# Substitutions in a nanobody designed against a DUF309 protein

The starting design is a 112-residue nanobody with no well-defined position on its target, a DUF309 domain-containing protein from Chloroflexota. All structures and outcomes here come from computer prediction and have not been tested experimentally.

Target sequence: MIMFDDCNQPLSDEALNGIVTFNAGEYYAQHDIFEALWANTDAPIRILYKAILQVGVGYYQIQQGNLRGAIKMLRRADKWLAQLPDVCRGVDVRQLRHDAKQVHDALMQNGLDHFDMRLLTRVKLVAE

Starting nanobody: EVQLVESGGGLVQAGGSLRLSCVASGITYGLIGMAWYRQPPGNERDWVATIILSSINYADSVKGRFTVSRDNAKNTLYLQMNSLEPEDTATYYCWDNLYGIWGQGTLVTVSS

Predicted complex (target, then binder):
Amino acid sequence: MIMFDDCNQPLSDEALNGIVTFNAGEYYAQHDIFEALWANTDAPIRILYKAILQVGVGYYQIQQGNLRGAIKMLRRADKWLAQLPDVCRGVDVRQLRHDAKQVHDALMQNGLDHFDMRLLTRVKLVAE
Amino acid sequence: EVQLVESGGGLVQAGGSLRLSCVASGITYGLIGMAWYRQPPGNERDWVATIILSSINYADSVKGRFTVSRDNAKNTLYLQMNSLEPEDTATYYCWDNLYGIWGQGTLVTVSS
């Protein structure tokens, strides 16, 4: 795990827009937002952006009916999420890791047949 | 802790107006993504309107009659309700996208 003094800084407006977009279920649009943030950031905080966008791409593949793509992206997302502390810039990373794992496990057990779309939860911020 | 507290509900005659307020406390980033919902007596919660950054969307049943606005200096979200109909009777809730929290609700009763 990389030590993240940068995790004590606030999220930028662009990152907040990315999270709100993710939470509205606009997973392709959130990918574009976080990809730009990731590409323009050299500091280790870029891992946060990549982790969120990869979860979103996994959820996008579920929306598109692409089982193999969803499983692949969620496995990649888990590797990015493992590099982050439990809370980073107010993002509840622990909860995001848990939620994305729950989605992955549901897909592995039952595929897309009878998949509960309510499992596609939000990226949450912790209280002050 | 983050809290949302609605107010401004009450009894109003059909055709009347009310303005609801939702005051947010304990938030860090302001009112970035917010929504209004309503729950008619004995029914499920229904979506009314959403404000995300500068984009505002309304349920068809309220378009042209309801207006959402916010005052970031006061951390307050508003719902201006005009031309009220008895079908608008409900408990109105605000909801925050980033924290995933609901207010406690404010009751609006529209009488004939």

Residues are numbered sequentially along each chain, without an antibody numbering scheme. Every substitution is in the nanobody, and each candidate is compared with its parent, the best design so far.

## 1. N97R

N97R, in CDR3, is predicted to be harmful. It trades a small, neutral amide for a long, positively charged side chain. Neither version settles on the target, so there are no dependable contacts to explain the loss.

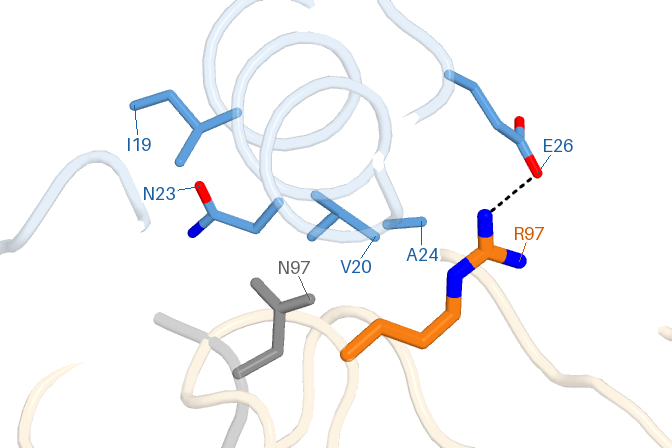
N97R near target I19, V20 and N23, with the old side chain in gray, the new one in orange and target residues in blue. In every panel, a dashed line is a polar contact in that particular model; the text counts only contacts that most of the models share.

## 2. I27A/L98I/Y99P

The predicted effect of I27A/L98I/Y99P is negative. It shortens a CDR1 side chain, reshapes a CDR3 leucine and replaces the neighboring tyrosine with backbone-restricting proline. Placement remains uncertain, and the three effects cannot be separated.

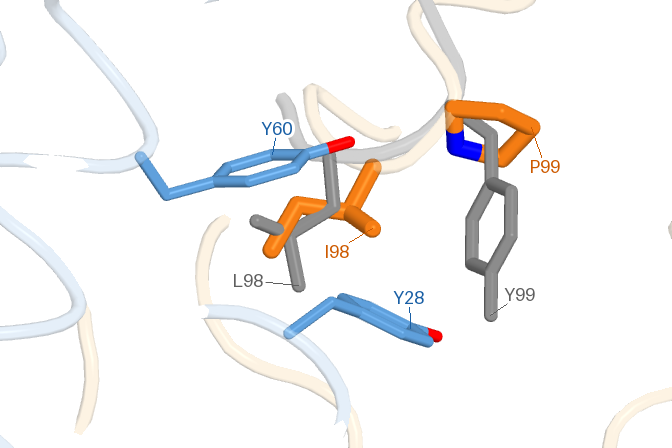
L98I/Y99P near target Y28 and Y60, with the old binder overlaid on the new pose.

## 3. G26S/I27V

G26S/I27V is predicted to be harmless, with no real benefit either. These modest CDR1 changes add a hydroxyl-bearing side chain and trim a hydrophobic one, and the nanobody still finds no clear site.

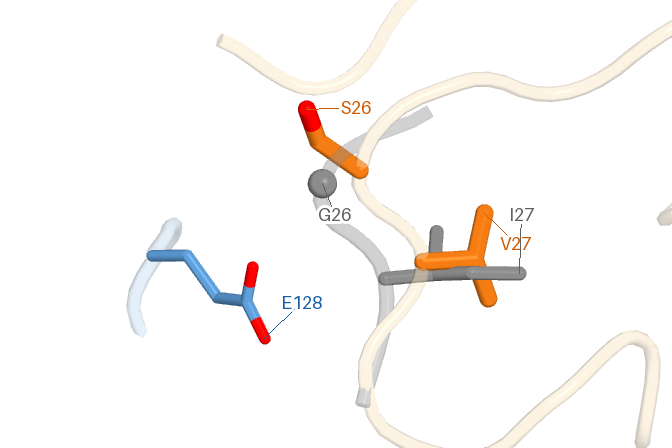
G26S/I27V beside target E128.

## 4. Y29R/N97D

With Y29R/N97D, predicted binding stays about level. Contacts do emerge, though. In CDR1, R29 rests against target L16 and forms a salt bridge with E128. In CDR3, D97 hydrogen-bonds to target N23 and pairs with R122. The charges are complementary, but the starting design remains the parent.

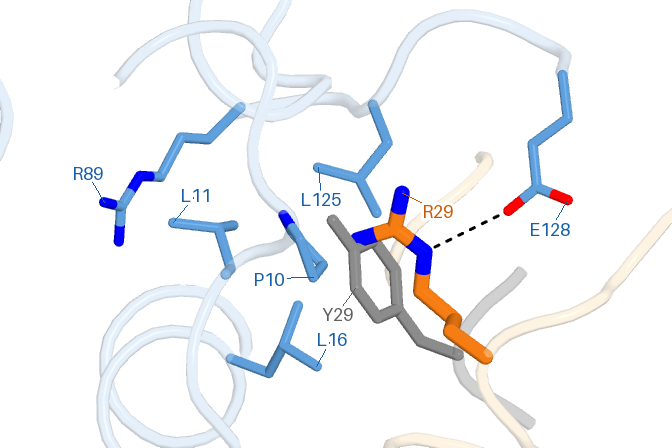
Y29R among target P10, L11, L16, R89, L125 and E128.

## 5. Y29D/G100E

Y29D/G100E makes a poorer predicted binder. It puts acids in place of a CDR1 aromatic ring and a flexible CDR3 glycine. With no reliable placement before or after, the cause is unclear.

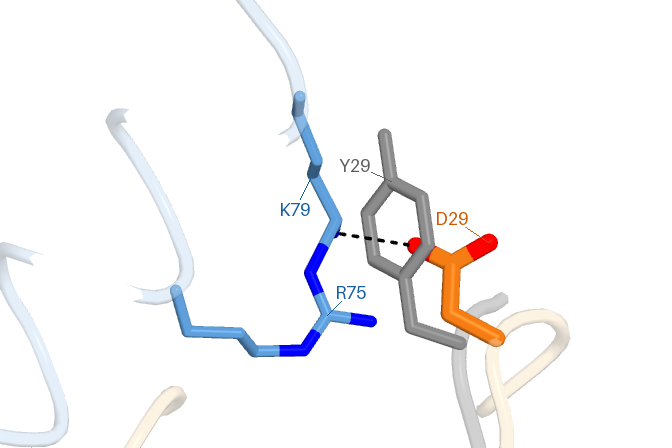
Y29D near target R75 and K79, with the old binder overlaid on the new pose.

## 6. G100D

G100D leaves predicted binding essentially unchanged. Where the parent has no settled contacts, the new CDR3 aspartate forms salt bridges with target R122 and K124. Such pairs may add little because they compete with water. The substitution is not kept.

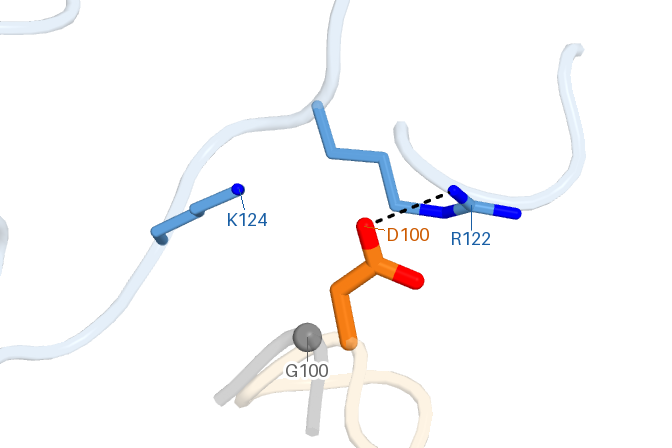
G100D with target R122 and K124.

## 7. I52V

I52V, in CDR2, brings a predicted gain. The nanobody now takes a defined position, with V52 against V20 on a target helix. Valine is one carbon smaller than isoleucine and may fit this hydrophobic spot more comfortably. This candidate becomes the parent.

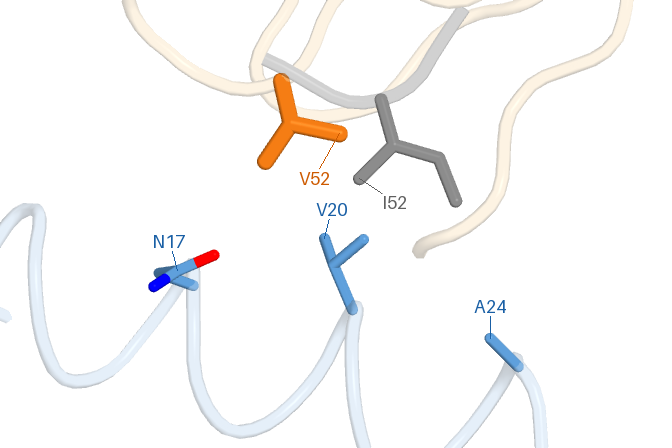
I52V beside target N17, V20 and A24.

## 8. I27E/T28D/N97M

I27E/T28D/N97M is predicted to be very harmful. In the parent, I27 makes no lasting contact and T28 only grazes target V126 and E128. N97, however, lies against target V20 and hydrogen-bonds with V20, N23 and R122.

The candidate loses its defined position. Methionine cannot reproduce the amide's hydrogen bonds, and the new acids may repel target E128, so either could contribute.

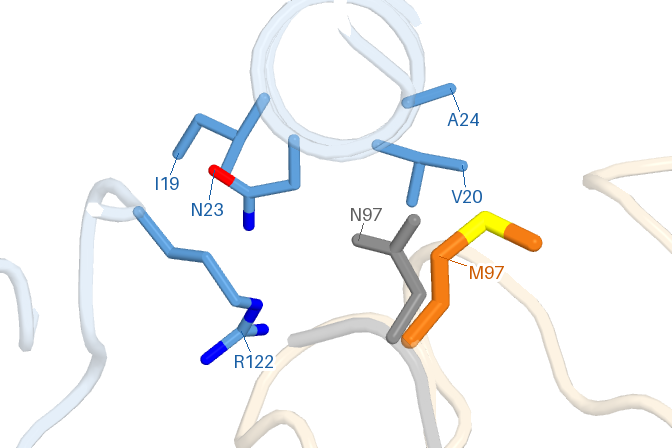
N97M near target V20, N23 and R122, with the variant overlaid on the earlier pose.

## 9. G26R

The predicted effect of G26R is neutral. G26 only brushes target E128, whereas R26 makes a backbone-to-backbone hydrogen bond with it, which does not use the arginine's charge. Meanwhile, nanobody L98 loses its backbone hydrogen bond to target R122. The parent stays.

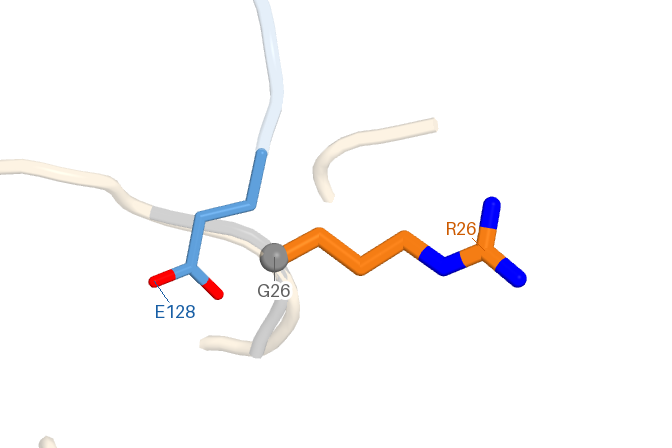
G26R beside target E128.

## 10. G33N

G33N, in CDR1, causes a large predicted loss. The parent's glycine sits just within reach of target V20, and with asparagine the placement becomes uncertain. A polar amide probably crowds this hydrophobic spot.

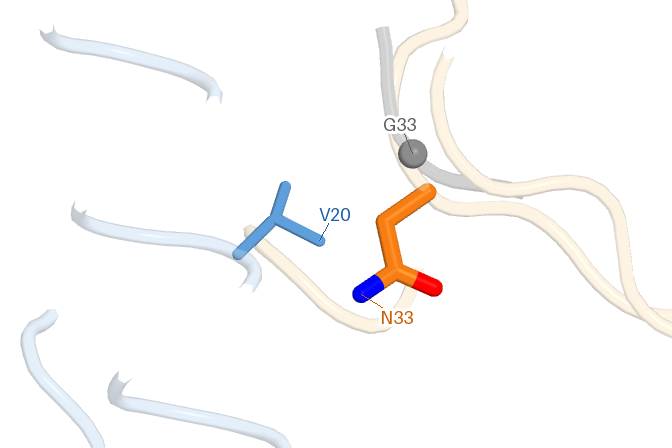
G33N next to target V20.

## 11. L98Y

L98Y yields a much poorer predicted binder. The parent's L98 nestles against target I19, V20 and L125, while its backbone hydrogen-bonds to R122. With tyrosine, no clear binding position remains. The larger, rigid ring likely fits badly among these aliphatic side chains.

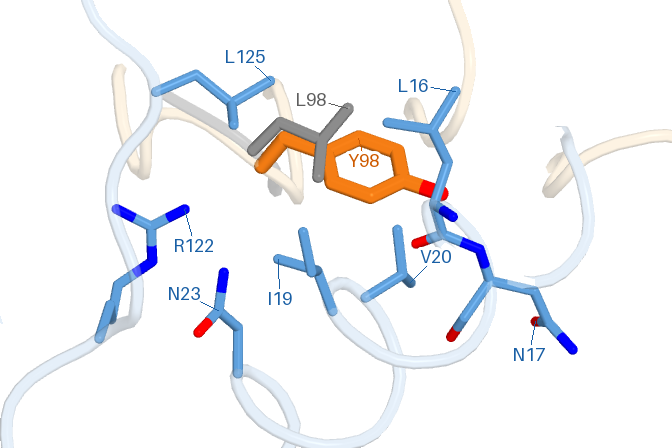
L98Y near target I19, V20, R122 and L125, with the variant overlaid on the earlier pose.

## 12. G26F/Y29G/N97D

For G26F/Y29G/N97D, the predicted effect is strongly negative, and the nanobody no longer sits in a reliable position. G26 contributes little contact, but the parent's Y29 lies against target P10, L11, L16 and L125 and hydrogen-bonds to the backbones of L11 and R89. Glycine removes that whole side chain.

N97D also changes the hydrogen-bonding amide to an acid. It appeared in candidate 4 without a net predicted loss, though on a different parent, so its share here is unknown.

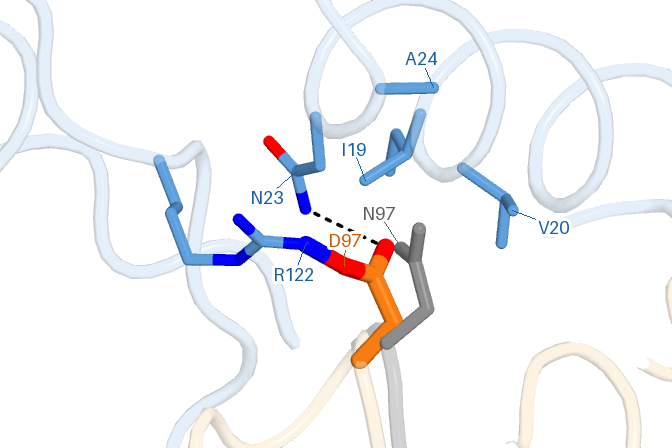
N97D among target I19, V20, N23, A24 and R122.

## 13. T28H/Y29L/L98A

A large predicted loss follows T28H/Y29L/L98A, and the placement is again unresolved. T28 is peripheral, but leucine lacks Y29's ring and hydroxyl, and alanine is too short to match L98's reach toward target I19, V20 and L125. Weakening both well-connected positions is a plausible cause.

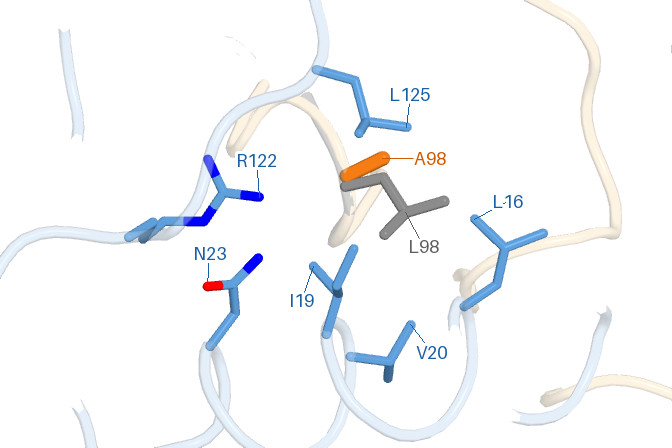
L98A near target I19, V20 and L125, with the variant overlaid on the earlier pose.

## 14. G26R/I32F/G33A

G26R/I32F/G33A, all in CDR1, is predicted to be helpful. I32 contacts only target L16, while F32 spreads along the helix over D13, L16, N17 and V20. A33 turns glycine's glancing contact with target V20 into packing, and R26 stays at the edge.

Elsewhere, nanobody Y99 gains contact with target V126, and L53 draws away from D13 and N17. Nanobody N97 gains a hydrogen bond to target R122 and loses the one to V20.

Since G26R alone was neutral, better packing at 32, 33 or both is the likely explanation. All three substitutions pass into the new parent.

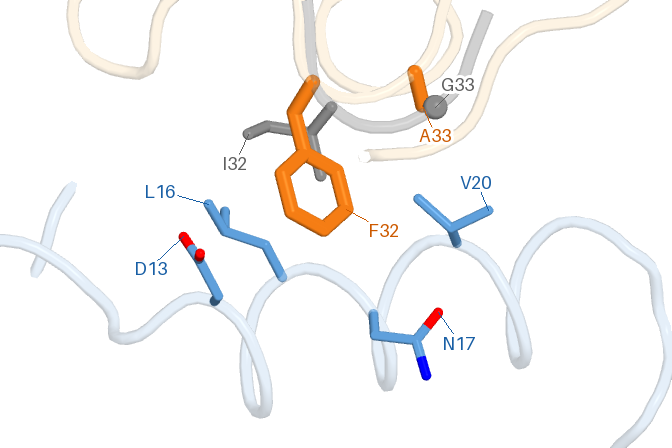
I32F/G33A against target D13, L16, N17 and V20.

## 15. I27H/L53G

I27H/L53G gives a better predicted binder and becomes the parent. Neither isoleucine nor histidine at 27 holds a target contact, and glycine at 53, in CDR2, gives up leucine's faint touch on target D13. Nanobody V2 and A33 also stop packing against target A127 and V20, respectively. The contacts do not explain this gain.

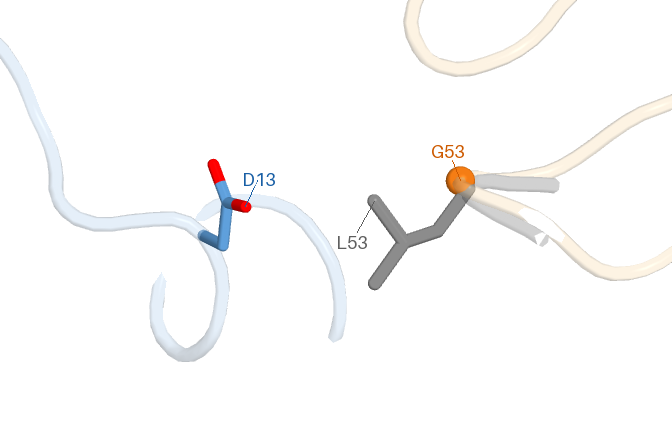
L53G near target D13.

## 16. V52A

V52A is predicted to be highly harmful. Alanine lacks the branches that V52 sets against target V20, and the defined placement disappears. Together with candidate 7, this suggests a narrow size preference, with isoleucine too large and alanine too small.

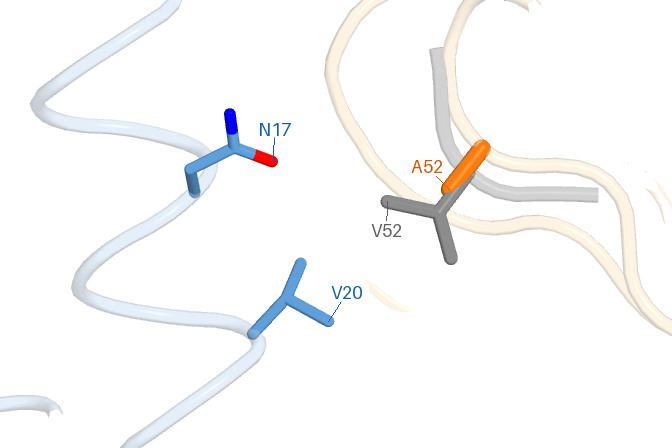
V52A near target N17 and V20, with the variant overlaid on the earlier pose.

## 17. R26N/Y29L

R26N/Y29L has a sharply negative predicted effect and leaves the nanobody without a clear position. R26 only skims target E128, so Y29L is the likelier cause. Leucine is hydrophobic but cannot make tyrosine's hydrogen bonds to the backbones of target L11 and R89.

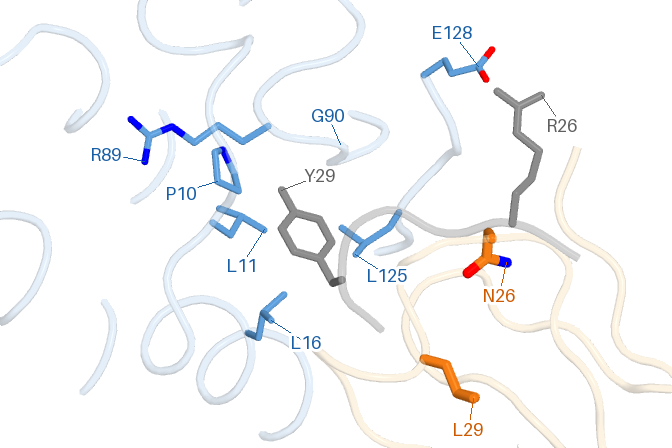
R26N/Y29L near target L11, L16, R89 and E128, with the variant overlaid on the earlier pose.

## 18. R26G/F32R/Y99F

R26G/F32R/Y99F is a far poorer predicted binder, although it keeps a defined position. Residue 26 stays marginal, and F99 retains tyrosine's contacts with target L125 and V126 while adding A127.

R32 forms a salt bridge with target D13, hydrogen-bonds to the L11 backbone and still touches L16, but it gives up phenylalanine's packing on N17 and V20. Nanobody S54 gains hydrogen bonds to target D13, and V52 reaches L16, while Y29 loses its hold on L11 and L16. The new contacts seem a poor exchange for the disrupted aromatic packing, though F32R is not tested alone.

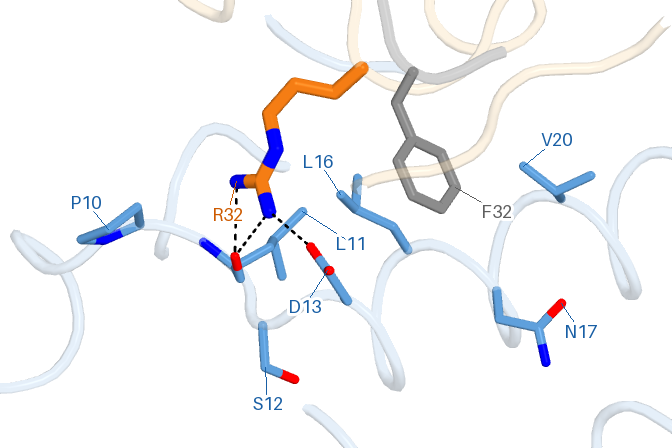
F32R among target L11, D13, L16, N17 and V20.

## The best design

Candidate 15 is the best overall, carrying G26R/I27H/I32F/G33A/I52V/L53G. It is a far better predicted binder than the start, with moderate confidence in the modelled interface.

Its sequence: EVQLVESGGGLVQAGGSLRLSCVASRHTYGLFAMAWYRQPPGNERDWVATIVGSSINYADSVKGRFTVSRDNAKNTLYLQMNSLEPEDTATYYCWDNLYGIWGQGTLVTVSS

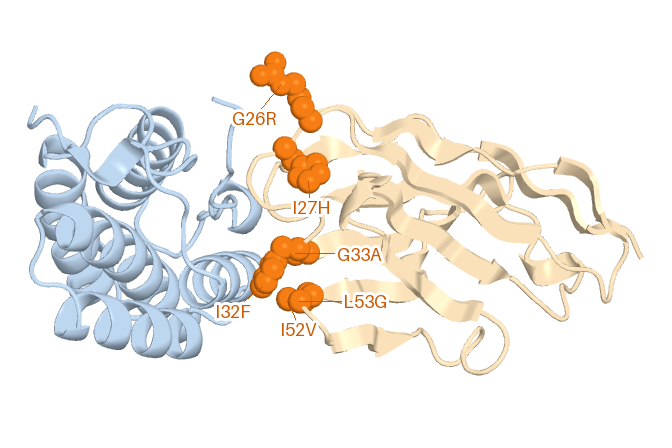
The final complex, with the target in pale blue, the binder in pale orange and side chains that differ from the start as orange spheres.

## What this target wants

The predictions favor close hydrophobic packing around the target's helical L16, I19 and V20 and the nearby loop residue L125, with hydrogen bonds along the margins.

On the nanobody, they favor valine at 52 against target V20, and leucine at 98 against L16, I19, V20 and L125. Tyrosine at 29 combines packing with hydrogen bonds to the target backbone, while asparagine at 97 bonds to target N23 and R122. Phenylalanine at 32 covers the helix, beside a small residue at 33. The support for 29, 32 and 97 comes mostly from combined substitutions. Nanobody W95 and Y99 complete the interface, resting on target R122 and on L125 and V126, respectively.

The predictions argue against resizing 52, putting tyrosine at 98 or asparagine at 33, and giving up the rings at 29 and 32. They also give little reason to chase salt bridges, since no candidate that adds one here improves predicted binding.